The target is a response regulator of the LytR/AlgR family from Flavobacterium.

Target sequence, possibly a single domain: MEGETGTDILYIESLSNYMKLYSAKLNLPLIIYGSLSSIASEIDSNNFVQVHRSFIVNVAKIKTVTFKTLTMSNGEMIPVGRKYKILLDSFFK

Starting antibody Fv, numbered sequentially along each chain: VH: EVQLVESGGGLVQPGGSLRLSCAASGFNLRYYFIHWVRQAPGKGLEWVASIISLVDYTSYADSVKGRFTISADTSKNTAYLQMNSLRAEDTAVYYCARDSEKSDDHVMGYWGQGTLVTVSS VL: DIQMTQSPSSLSASVGDRVTITCRASQSIGNHLAWYQQKPGKAPKLLIYSASTLDSGVPSRFSGSRSGTDFTLTISSLQPEDFATYYCQQNYDEYIVNLTFGQGTKVEIK

In silico complex, binder last:
């Protein structure tokens, strides 16, 4: 991520063989080829948590949490996968 | 890239204790569910315990509640299974496993090689 | 607790045979079921999750299906490397980890 720090990234969406990285600084998502497993070793995991099979979010950018979704600081709604629902209480400690 | 390596198995007498380790590499253990699954000789698979360190969550099978404790040291990227008050029926190969990132269900996509625990007088 | 009952407990088949293994849940679990293969002396390997989705690298001769609480693993044309024991596993609960395996089905080559 040239020019991006962990603090600017909102969330990462996994698609088939590429990912979309969404940032407050960018109008369009940055396209990164690879998988969630490959990017997990390269990002700062202190603030990034997988919440769905297709989404890793920046916890610092979560605005609200509901039973099945997160709302990010930019208003985007991210689904929470079944096994990740156990994490919901931790996001507002 | 994802690897899990169990250790700490051995021979122990009934009533004894043993601690198993599951050393993880290729991922940050804090953010993933880790499971212990055991298999008695010639028998099927039995789920034992699970942990996710991010929220200090643990869960145990009824057969081991009160005797076994699952824990993790995220600084060492290692999970543990402390087994107390061991019984002959606890004799098994113990596997640690991690959930697949491709599913929103608990499906164990990555497994270690297992470590043998023998409880015998 | 959710019990998973596999049938048969063992079977003998020849290379090229169609093999069918059944797993029944004691209650409705939707599609929250996985299948594993285990060869002697090895750790289990994930084959299928969500009842019918093949894991990466699993040959297309493997398939899974559901009818109500009955789940089926099918090997369309048995290969020598498919000699193994197969396990189903339910993963139904959303908020607690409580996992149950079937007792296993051993597939032996005649």
């Amino acid at each position: 991520m040239e020019g991006e720090t962990g603090t600017d990234i909102l969330y990462i969406e996994s698609l088939s063989n590429y990912m979309k990285l969404y940032s407050a600084k960018l109008n369009l998502p940055l396209i990164i080829y690879g998988s969630l497993s490959s990017i997990a070793s390269e990002i700062d995991s202190n603030n990034f948590v997988q919440v769905h099979r297709s989404f890793i979010v920046n916890v610092a950018k979560i605005k609200t949490v509901t039973f099945k979704t997160l709302t990010m600081s930019n208003g985007e709604m991210i689904p929470v996968g079944r096994k990740y629902k156990i994490l919901l209480d931790s996001f507002f400690k | 890239e994802v690897q899990l390596v169990e250790s700490g198995g051995g021979l122990v007498q009934p009533g004894g204790s043993l601690r198993l380790s599951c050393a993880a590499s290729g991922f940050n253990l804090r953010y993933y569910f880790i499971h212990w699954v055991r298999q008695a000789p010639g028998k099927g698979l039995e789920w034992v315990a699970s942990i996710i360190s991010l929220v200090d969550y643990t869960s145990y099978a009824d057969s081991v509640k009160g005797r076994f404790t699952i824990s993790a040291d995220t600084s060492k990227n290692t999970a543990y299974l402390q087994m107390n008050s061991l019984r002959a029926e606890d004799t098994a190969v113990y596997y640690c496993a991690r959930d697949s990132e491709k599913s929103d269900d608990h499906v164990m996509g990555y497994w270690g090689q297992g470590t043998l625990v023998t409880v015998s007088s | 607790d959710i019990q998973m009952t596999q049938s048969p407990s063992s079977l003998s088949a020849s290379v090229g045979d169609r093999v069918t293994i059944t797993c029944r849940a004691s209650q409705s679990i939707g599609n929250h079921l996985a299948w594993y293969q285990q060869k002697p002396g090895k750790a289990p390997k994930l084959l299928i999750y969500s009842a019918s989705t093949l894991d990466s690298g699993v040959p297309s001769r493997f398939s899974g299906s559901r009818s109500g609480t009955d789940f089926t693993l099918t090997i369309s044309s048995l290969q020598p490397e498919d000699f193994a024991t197969y396990y189903c596993q339910q993963n139904y609960d959303e908020y607690i980890v409580n996992l149950t395996f079937g007792q296993g089905t051993k597939v032996e080559i005649k």

Every structure and outcome here is a model's prediction, not a laboratory measurement.

## Design 1

Q: Light-chain D93 grazes target R82, while light-chain E94 forms salt bridges with target R82 and K85. Do D93->R and E94->I make a better predicted binder?

A: No, a far worse one, so the starting design remains the incumbent. No reliable pose emerges. Removing two acids and adding an arginine probably suits this basic patch poorly.

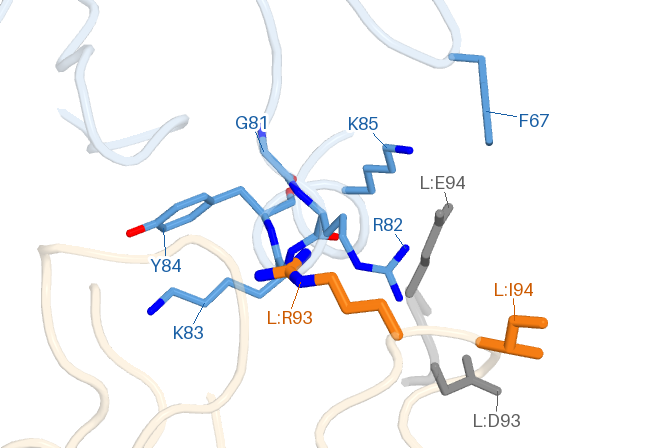
Light-chain E94->I and D93->R laid onto the earlier pose near target R82 and K85, with old side chains gray, new ones orange and target residues blue. These views use one predicted model apiece and draw its polar contacts as dashes; some don't hold up in repeat predictions, and the text doesn't count them.

## Design 2

Q: The backbone of heavy-chain S100 hydrogen-bonds to target K83. Light-chain E94 pairs with target R82 and K85, and light-chain Y95 rests against target F67 and K85. Is combining S100->G, E94->F and Y95->F a predicted upgrade or downgrade?

A: A steep downgrade. The antibody cannot be placed with confidence, so no contacts reveal which mutation is responsible.

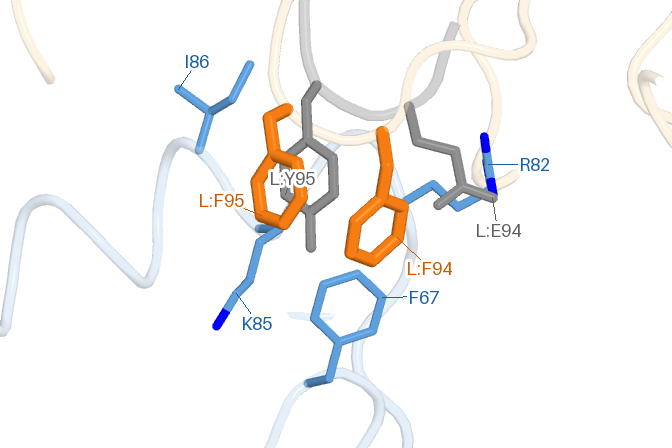
Light-chain E94->F and Y95->F beside target F67, R82 and K85.

## Design 3

Q: Heavy-chain D104 hydrogen-bonds to target H52 and forms a salt bridge with R53. Light-chain H32 hydrogen-bonds to target R82, and light-chain E94 pairs with target R82 and K85. With D104->N, H32->D and E94->W, should we expect better or worse binding?

A: Better, and this becomes the incumbent. Heavy-chain N104 gives up the salt bridge, keeps the hydrogen bonds and adds a backbone bond to target R82. Light-chain D32 forms a salt bridge with that arginine, and light-chain W94 spreads across target F67, K68, V80, G81, R82 and K85. Together these gains plausibly outweigh the losses, which include heavy-chain contacts with target S45.

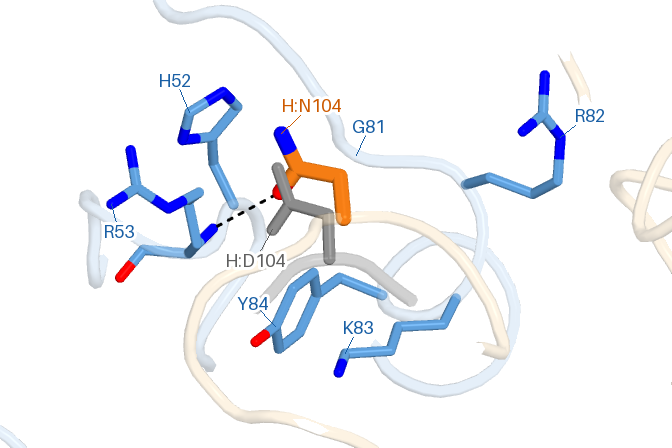
Heavy-chain D104->N among target H52, R53, R82 and K83.

## Design 4

Q: Heavy-chain N104 bonds to target H52 and nearby backbone, and light-chain W94 covers the patch around target F67. Do the reversions N104->D and W94->E hurt predicted binding?

A: Yes, badly, and no dependable pose remains. Light-chain D32, the only mutation left, appears unable to sustain the gain by itself.

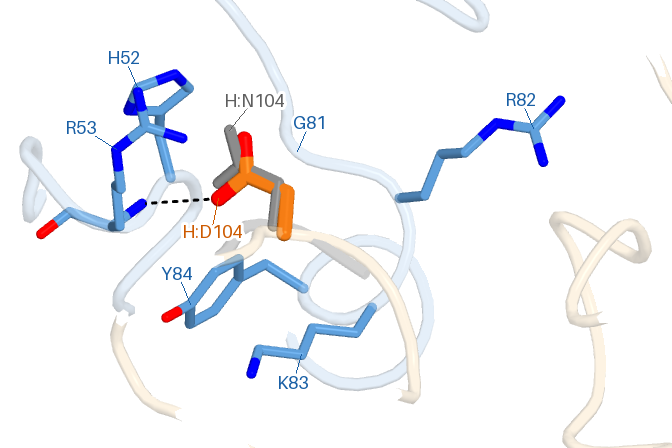
Heavy-chain N104->D near target H52, R53 and G81.

## Design 5

Q: Heavy-chain D99 lies against target K83, while the backbones of heavy-chain K102 and S103 hydrogen-bond to target R53 and K83, respectively. Would D99->E, K102->W and S103->Y improve, impair or maintain modelled binding?

A: They impair it severely. The pose is too uncertain to read, though two bulky rings might disturb a loop that binds through its backbone.

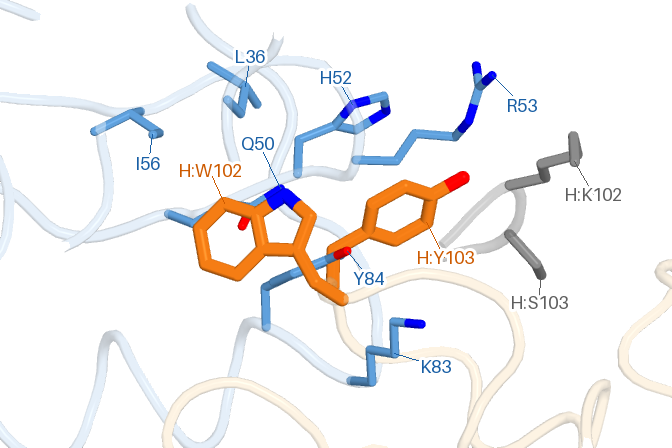
Heavy-chain K102->W and S103->Y laid onto the earlier pose near target R53, K83 and Y84.

## Design 6

Q: Light-chain G30 has no stable contact, and the backbone of light-chain N91 hydrogen-bonds to target R82. Do G30->E and N91->D make a better predicted binder?

A: Yes, and both carry forward into the new incumbent. Light-chain E30 forms salt bridges with target K68 and R82, while light-chain D91 only brushes R82. Elsewhere, heavy-chain D99 regains a salt bridge with target K83, and light-chain Y92 settles against target R82. Better charge matching is the likely reason.

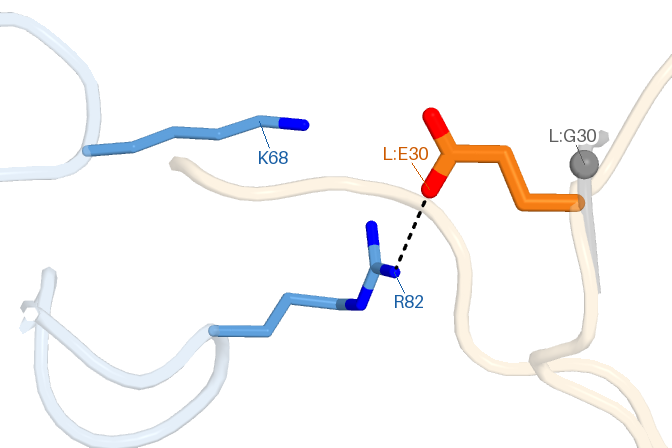
Light-chain G30->E beside target K68 and R82.

## Design 7

Q: Light-chain W94 covers target F67, K68, G81, R82 and K85, and light-chain Y95 also leans on F67. Is W94->E with Y95->R a predicted upgrade or downgrade?

A: A large downgrade. Light-chain E94 retains only target F67 and K85, and light-chain R95 skims target I86. Charged side chains probably cannot replace the broad surface of the aromatic pair.

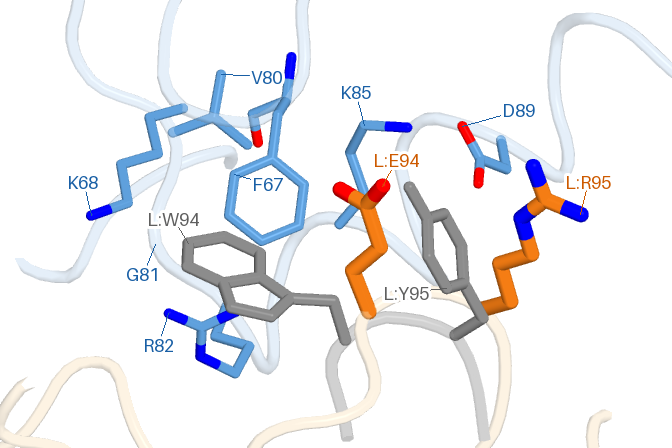
Light-chain W94->E and Y95->R near target F67, K68, R82 and K85.

## Design 8

Q: Heavy-chain D99 pairs with target K83, heavy-chain E101 grazes target R53, and light-chain D91 grazes target R82. Would D99->L, E101->M and D91->N give better or worse predicted binding than the incumbent?

A: Far worse. Heavy-chain L99 touches target K83 without a salt bridge, and the other new residues make only glancing contacts. Losing three acids likely weakens attraction to this positive surface.

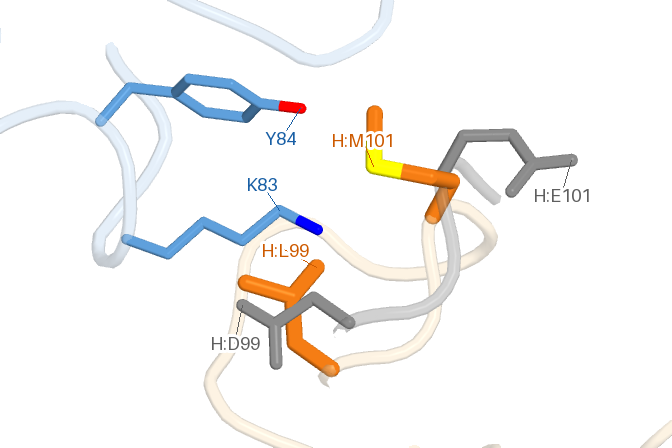
Heavy-chain E101->M and D99->L beside target K83 and Y84.

## Design 9

Q: The backbone of heavy-chain S103 hydrogen-bonds to target K83, and light-chain D91 sits at the edge of target R82. Do S103->E and D91->W hurt predicted binding?

A: Yes, greatly. Light-chain W91 gains packing and a backbone bond with target R82, but light-chain E30 loses its salt bridge there, and heavy-chain E103 lacks the serine's backbone bond. The new contacts seem not to repay these losses.

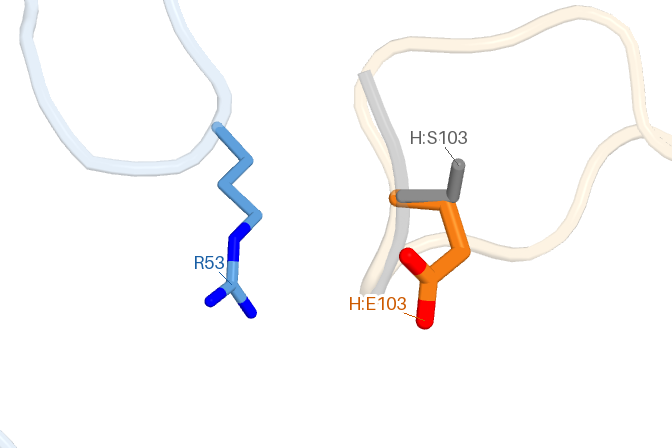
Heavy-chain S103->E near target R53.

## Design 10

Q: Heavy-chain N104 bonds to target H52 and the backbone of R53, R82 and K83, and light-chain W94 covers the target's F67 patch. With light-chain E30 and D91 now present, would N104->D and W94->E improve, impair or maintain modelled binding?

A: They impair it sharply. Heavy-chain D104 gains a salt bridge with target R53 but loses the R82 backbone bond. Light-chain E94 touches only target F67, and light-chain E30 loses both salt bridges, suggesting that these contacts depend on one another.

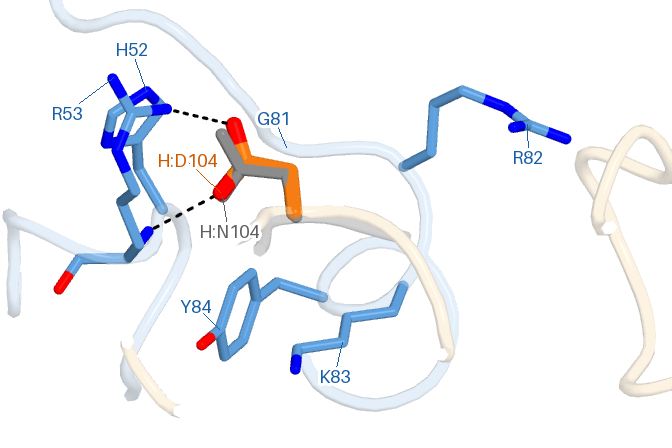
Heavy-chain N104->D beside target H52, R53 and R82.

## Design 11

Q: Light-chain Y92 meets target R82 through packing and a backbone hydrogen bond, and light-chain W94 lies over that arginine and its neighbours. Do Y92->F and W94->E make a better predicted binder?

A: No, a worse one. Light-chain F92 keeps the packing without the bond, and light-chain E94 reaches only target F67. Because the missing bond involves backbone, its loss may reflect a shifted loop.

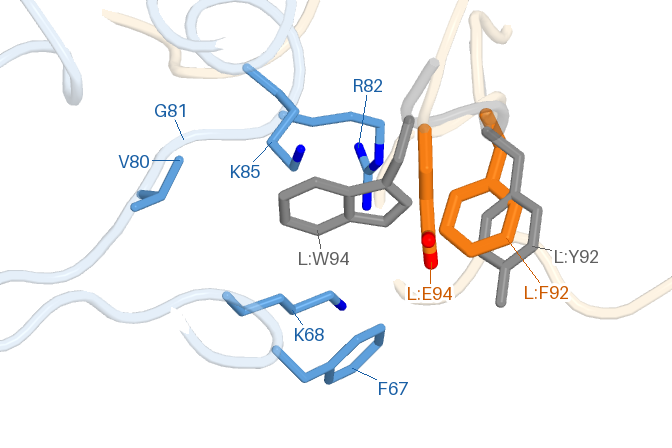
Light-chain W94->E and Y92->F near target F67, K68 and R82.

## Design 12

Q: Heavy-chain D105 forms a salt bridge with target R82, and light-chain W94 spans the patch that includes target F67 and G81. Is D105->N with W94->Y a predicted upgrade or downgrade?

A: A downgrade. Heavy-chain N105 merely brushes target R82 and K83, while light-chain Y94 keeps most of the patch but misses target G81. The lost charge, the smaller ring or both could be responsible.

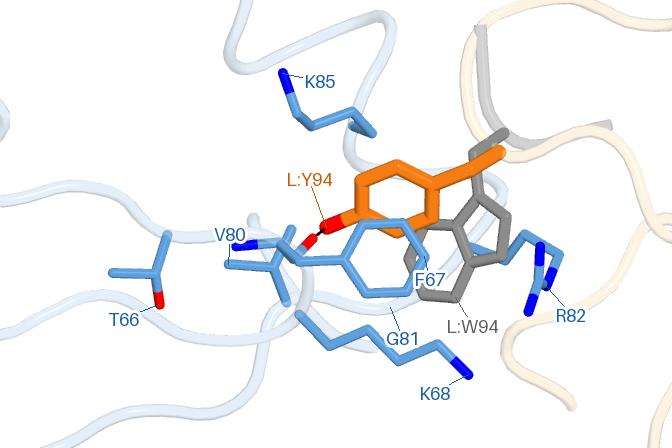
Light-chain W94->Y among target F67, K68, G81, R82 and K85.

## Design 13

Q: Heavy-chain L54 grazes target L87, heavy-chain D99 pairs with target K83, and light-chain E30 pairs with target K68 and R82. With L54->S, D99->E and E30->I, should we expect better or worse binding?

A: Worse. Heavy-chain E99 preserves its salt bridge, but neither heavy-chain S54 nor light-chain I30 holds a lasting contact. The missing light-chain salt bridges are a plausible cause.

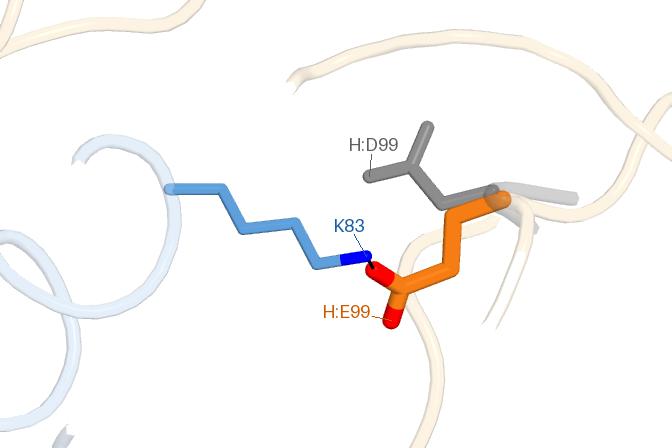
Heavy-chain D99->E beside target K83.

## Design 14

Q: Heavy-chain I52 rests on target L87, which heavy-chain L54 skims, and light-chain E30 bridges target K68 and R82. Do I52->G, L54->I and E30->D hurt predicted binding?

A: Yes, they do. Heavy-chain I54 now meets target L87, but heavy-chain G52 loses contact, and light-chain D30 scarcely reaches target R82. Aspartate may be too short here, and glycine may leave a hydrophobic gap.

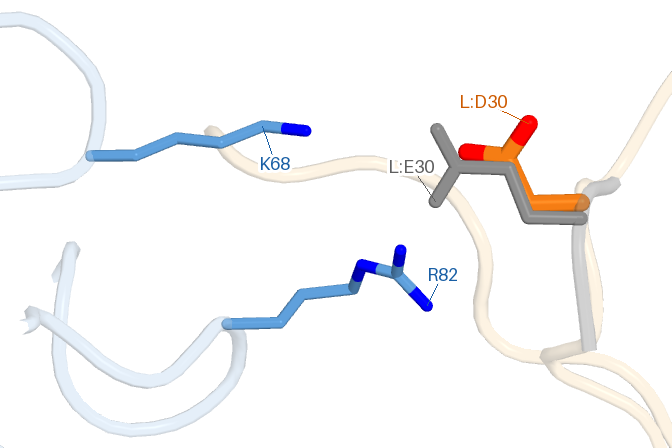
Light-chain E30->D near target K68 and R82.

## Design 15

Q: Light-chain D32 forms a salt bridge with target R82, which light-chain D91 lightly touches. Would D32->H and D91->N improve, impair or maintain modelled binding?

A: They impair it. Light-chain H32 offers a hydrogen bond in place of the salt bridge, light-chain N91 stays peripheral, and light-chain E30 loses its bridge to target K68. Less negative charge around the arginine probably contributes.

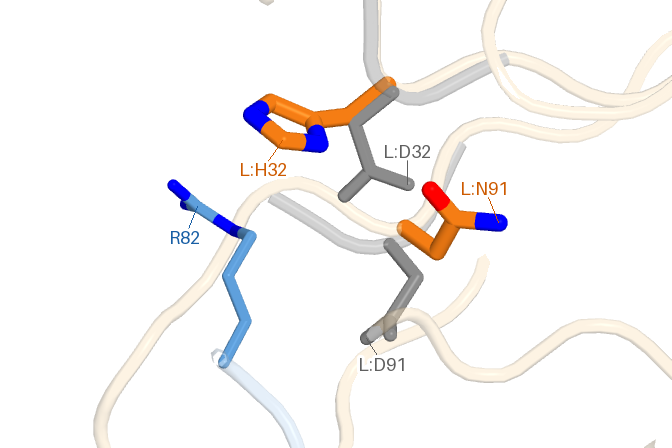
Light-chain D32->H and D91->N beside target R82.

## Design 16

Q: Heavy-chain K102 grazes target R53, heavy-chain N104 bonds to target H52 and nearby backbone, and light-chain W94 covers the target's F67 patch. Do K102->Y, N104->D and W94->E make a better predicted binder?

A: No, a far worse one. Heavy-chain Y102 remains marginal, heavy-chain D104 trades its backbone bond with target R82 for an R53 salt bridge, and light-chain E94 keeps only target F67. The resemblance to design 10 points to the shared reversions.

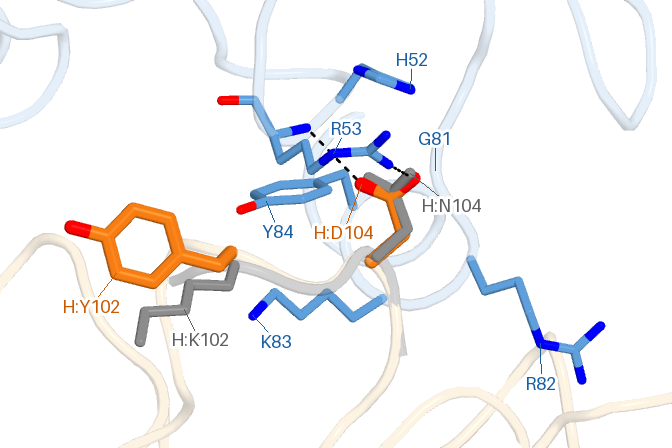
Heavy-chain N104->D and K102->Y near target H52, R53 and R82.

## Design 17

Q: Heavy-chain H106 lies against target K83, heavy-chain N104 bonds to target H52 and nearby backbone, and light-chain W94 rests across the target's F67 patch. Is combining N104->D, H106->F and W94->E a predicted upgrade or downgrade?

A: A large downgrade. Heavy-chain F106 adds contact with target I86, but heavy-chain D104 and light-chain Y92 lose their backbone bonds to target R82. Light-chain E94 touches only target F67 and R82. The extra packing apparently cannot offset the reversions.

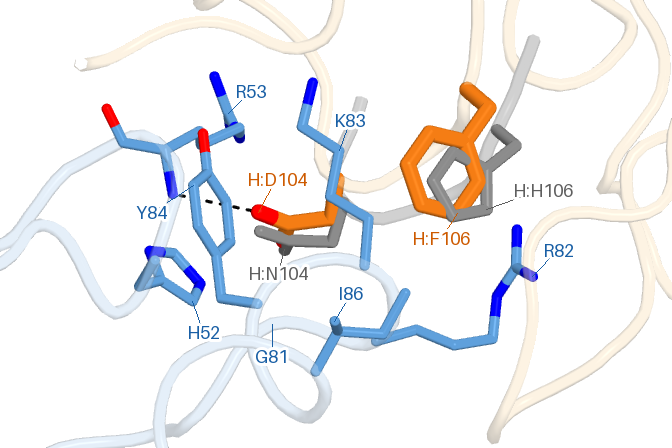
Heavy-chain N104->D and H106->F among target H52, R53, K83 and I86.

## What the predictions favor

Design 6 is the best overall, with far better predicted binding than the start. It carries heavy-chain D104->N and light-chain G30->E, H32->D, N91->D and E94->W.

Its sequence: VH: EVQLVESGGGLVQPGGSLRLSCAASGFNLRYYFIHWVRQAPGKGLEWVASIISLVDYTSYADSVKGRFTISADTSKNTAYLQMNSLRAEDTAVYYCARDSEKSNDHVMGYWGQGTLVTVSS VL: DIQMTQSPSSLSASVGDRVTITCRASQSIENDLAWYQQKPGKAPKLLIYSASTLDSGVPSRFSGSRSGTDFTLTISSLQPEDFATYYCQQDYDWYIVNLTFGQGTKVEIK

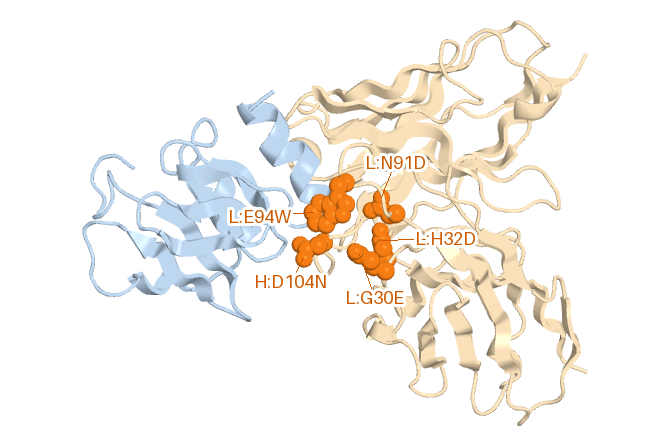
The whole final complex, with the target pale blue, the binder pale orange and side chains that differ from the start as orange spheres.

The predictions favor well-placed acids around the target's basic residues. Light-chain D32 and heavy-chain D105 meet target R82, heavy-chain D99 meets target K83, and light-chain E30 has the length to reach both target K68 and R82.

Charge alone does not seem sufficient. Tryptophan at light-chain 94, covering the target's F67 patch, and neutral asparagine at heavy-chain 104, bonding to target H52 and backbone, are together preferred to acids, although neither position is ever changed alone. Around them, heavy-chain S100 and S103 supply backbone bonds to target K83, while heavy-chain F33, I52, V55 and Y57 give target I86 and L87 a hydrophobic cover.

The predictions argue against stripping the salt-bridging acids, returning glutamate to light-chain 94 or crowding the loop at heavy-chain 103. Since every design combines mutations, each of these preferences remains an inference.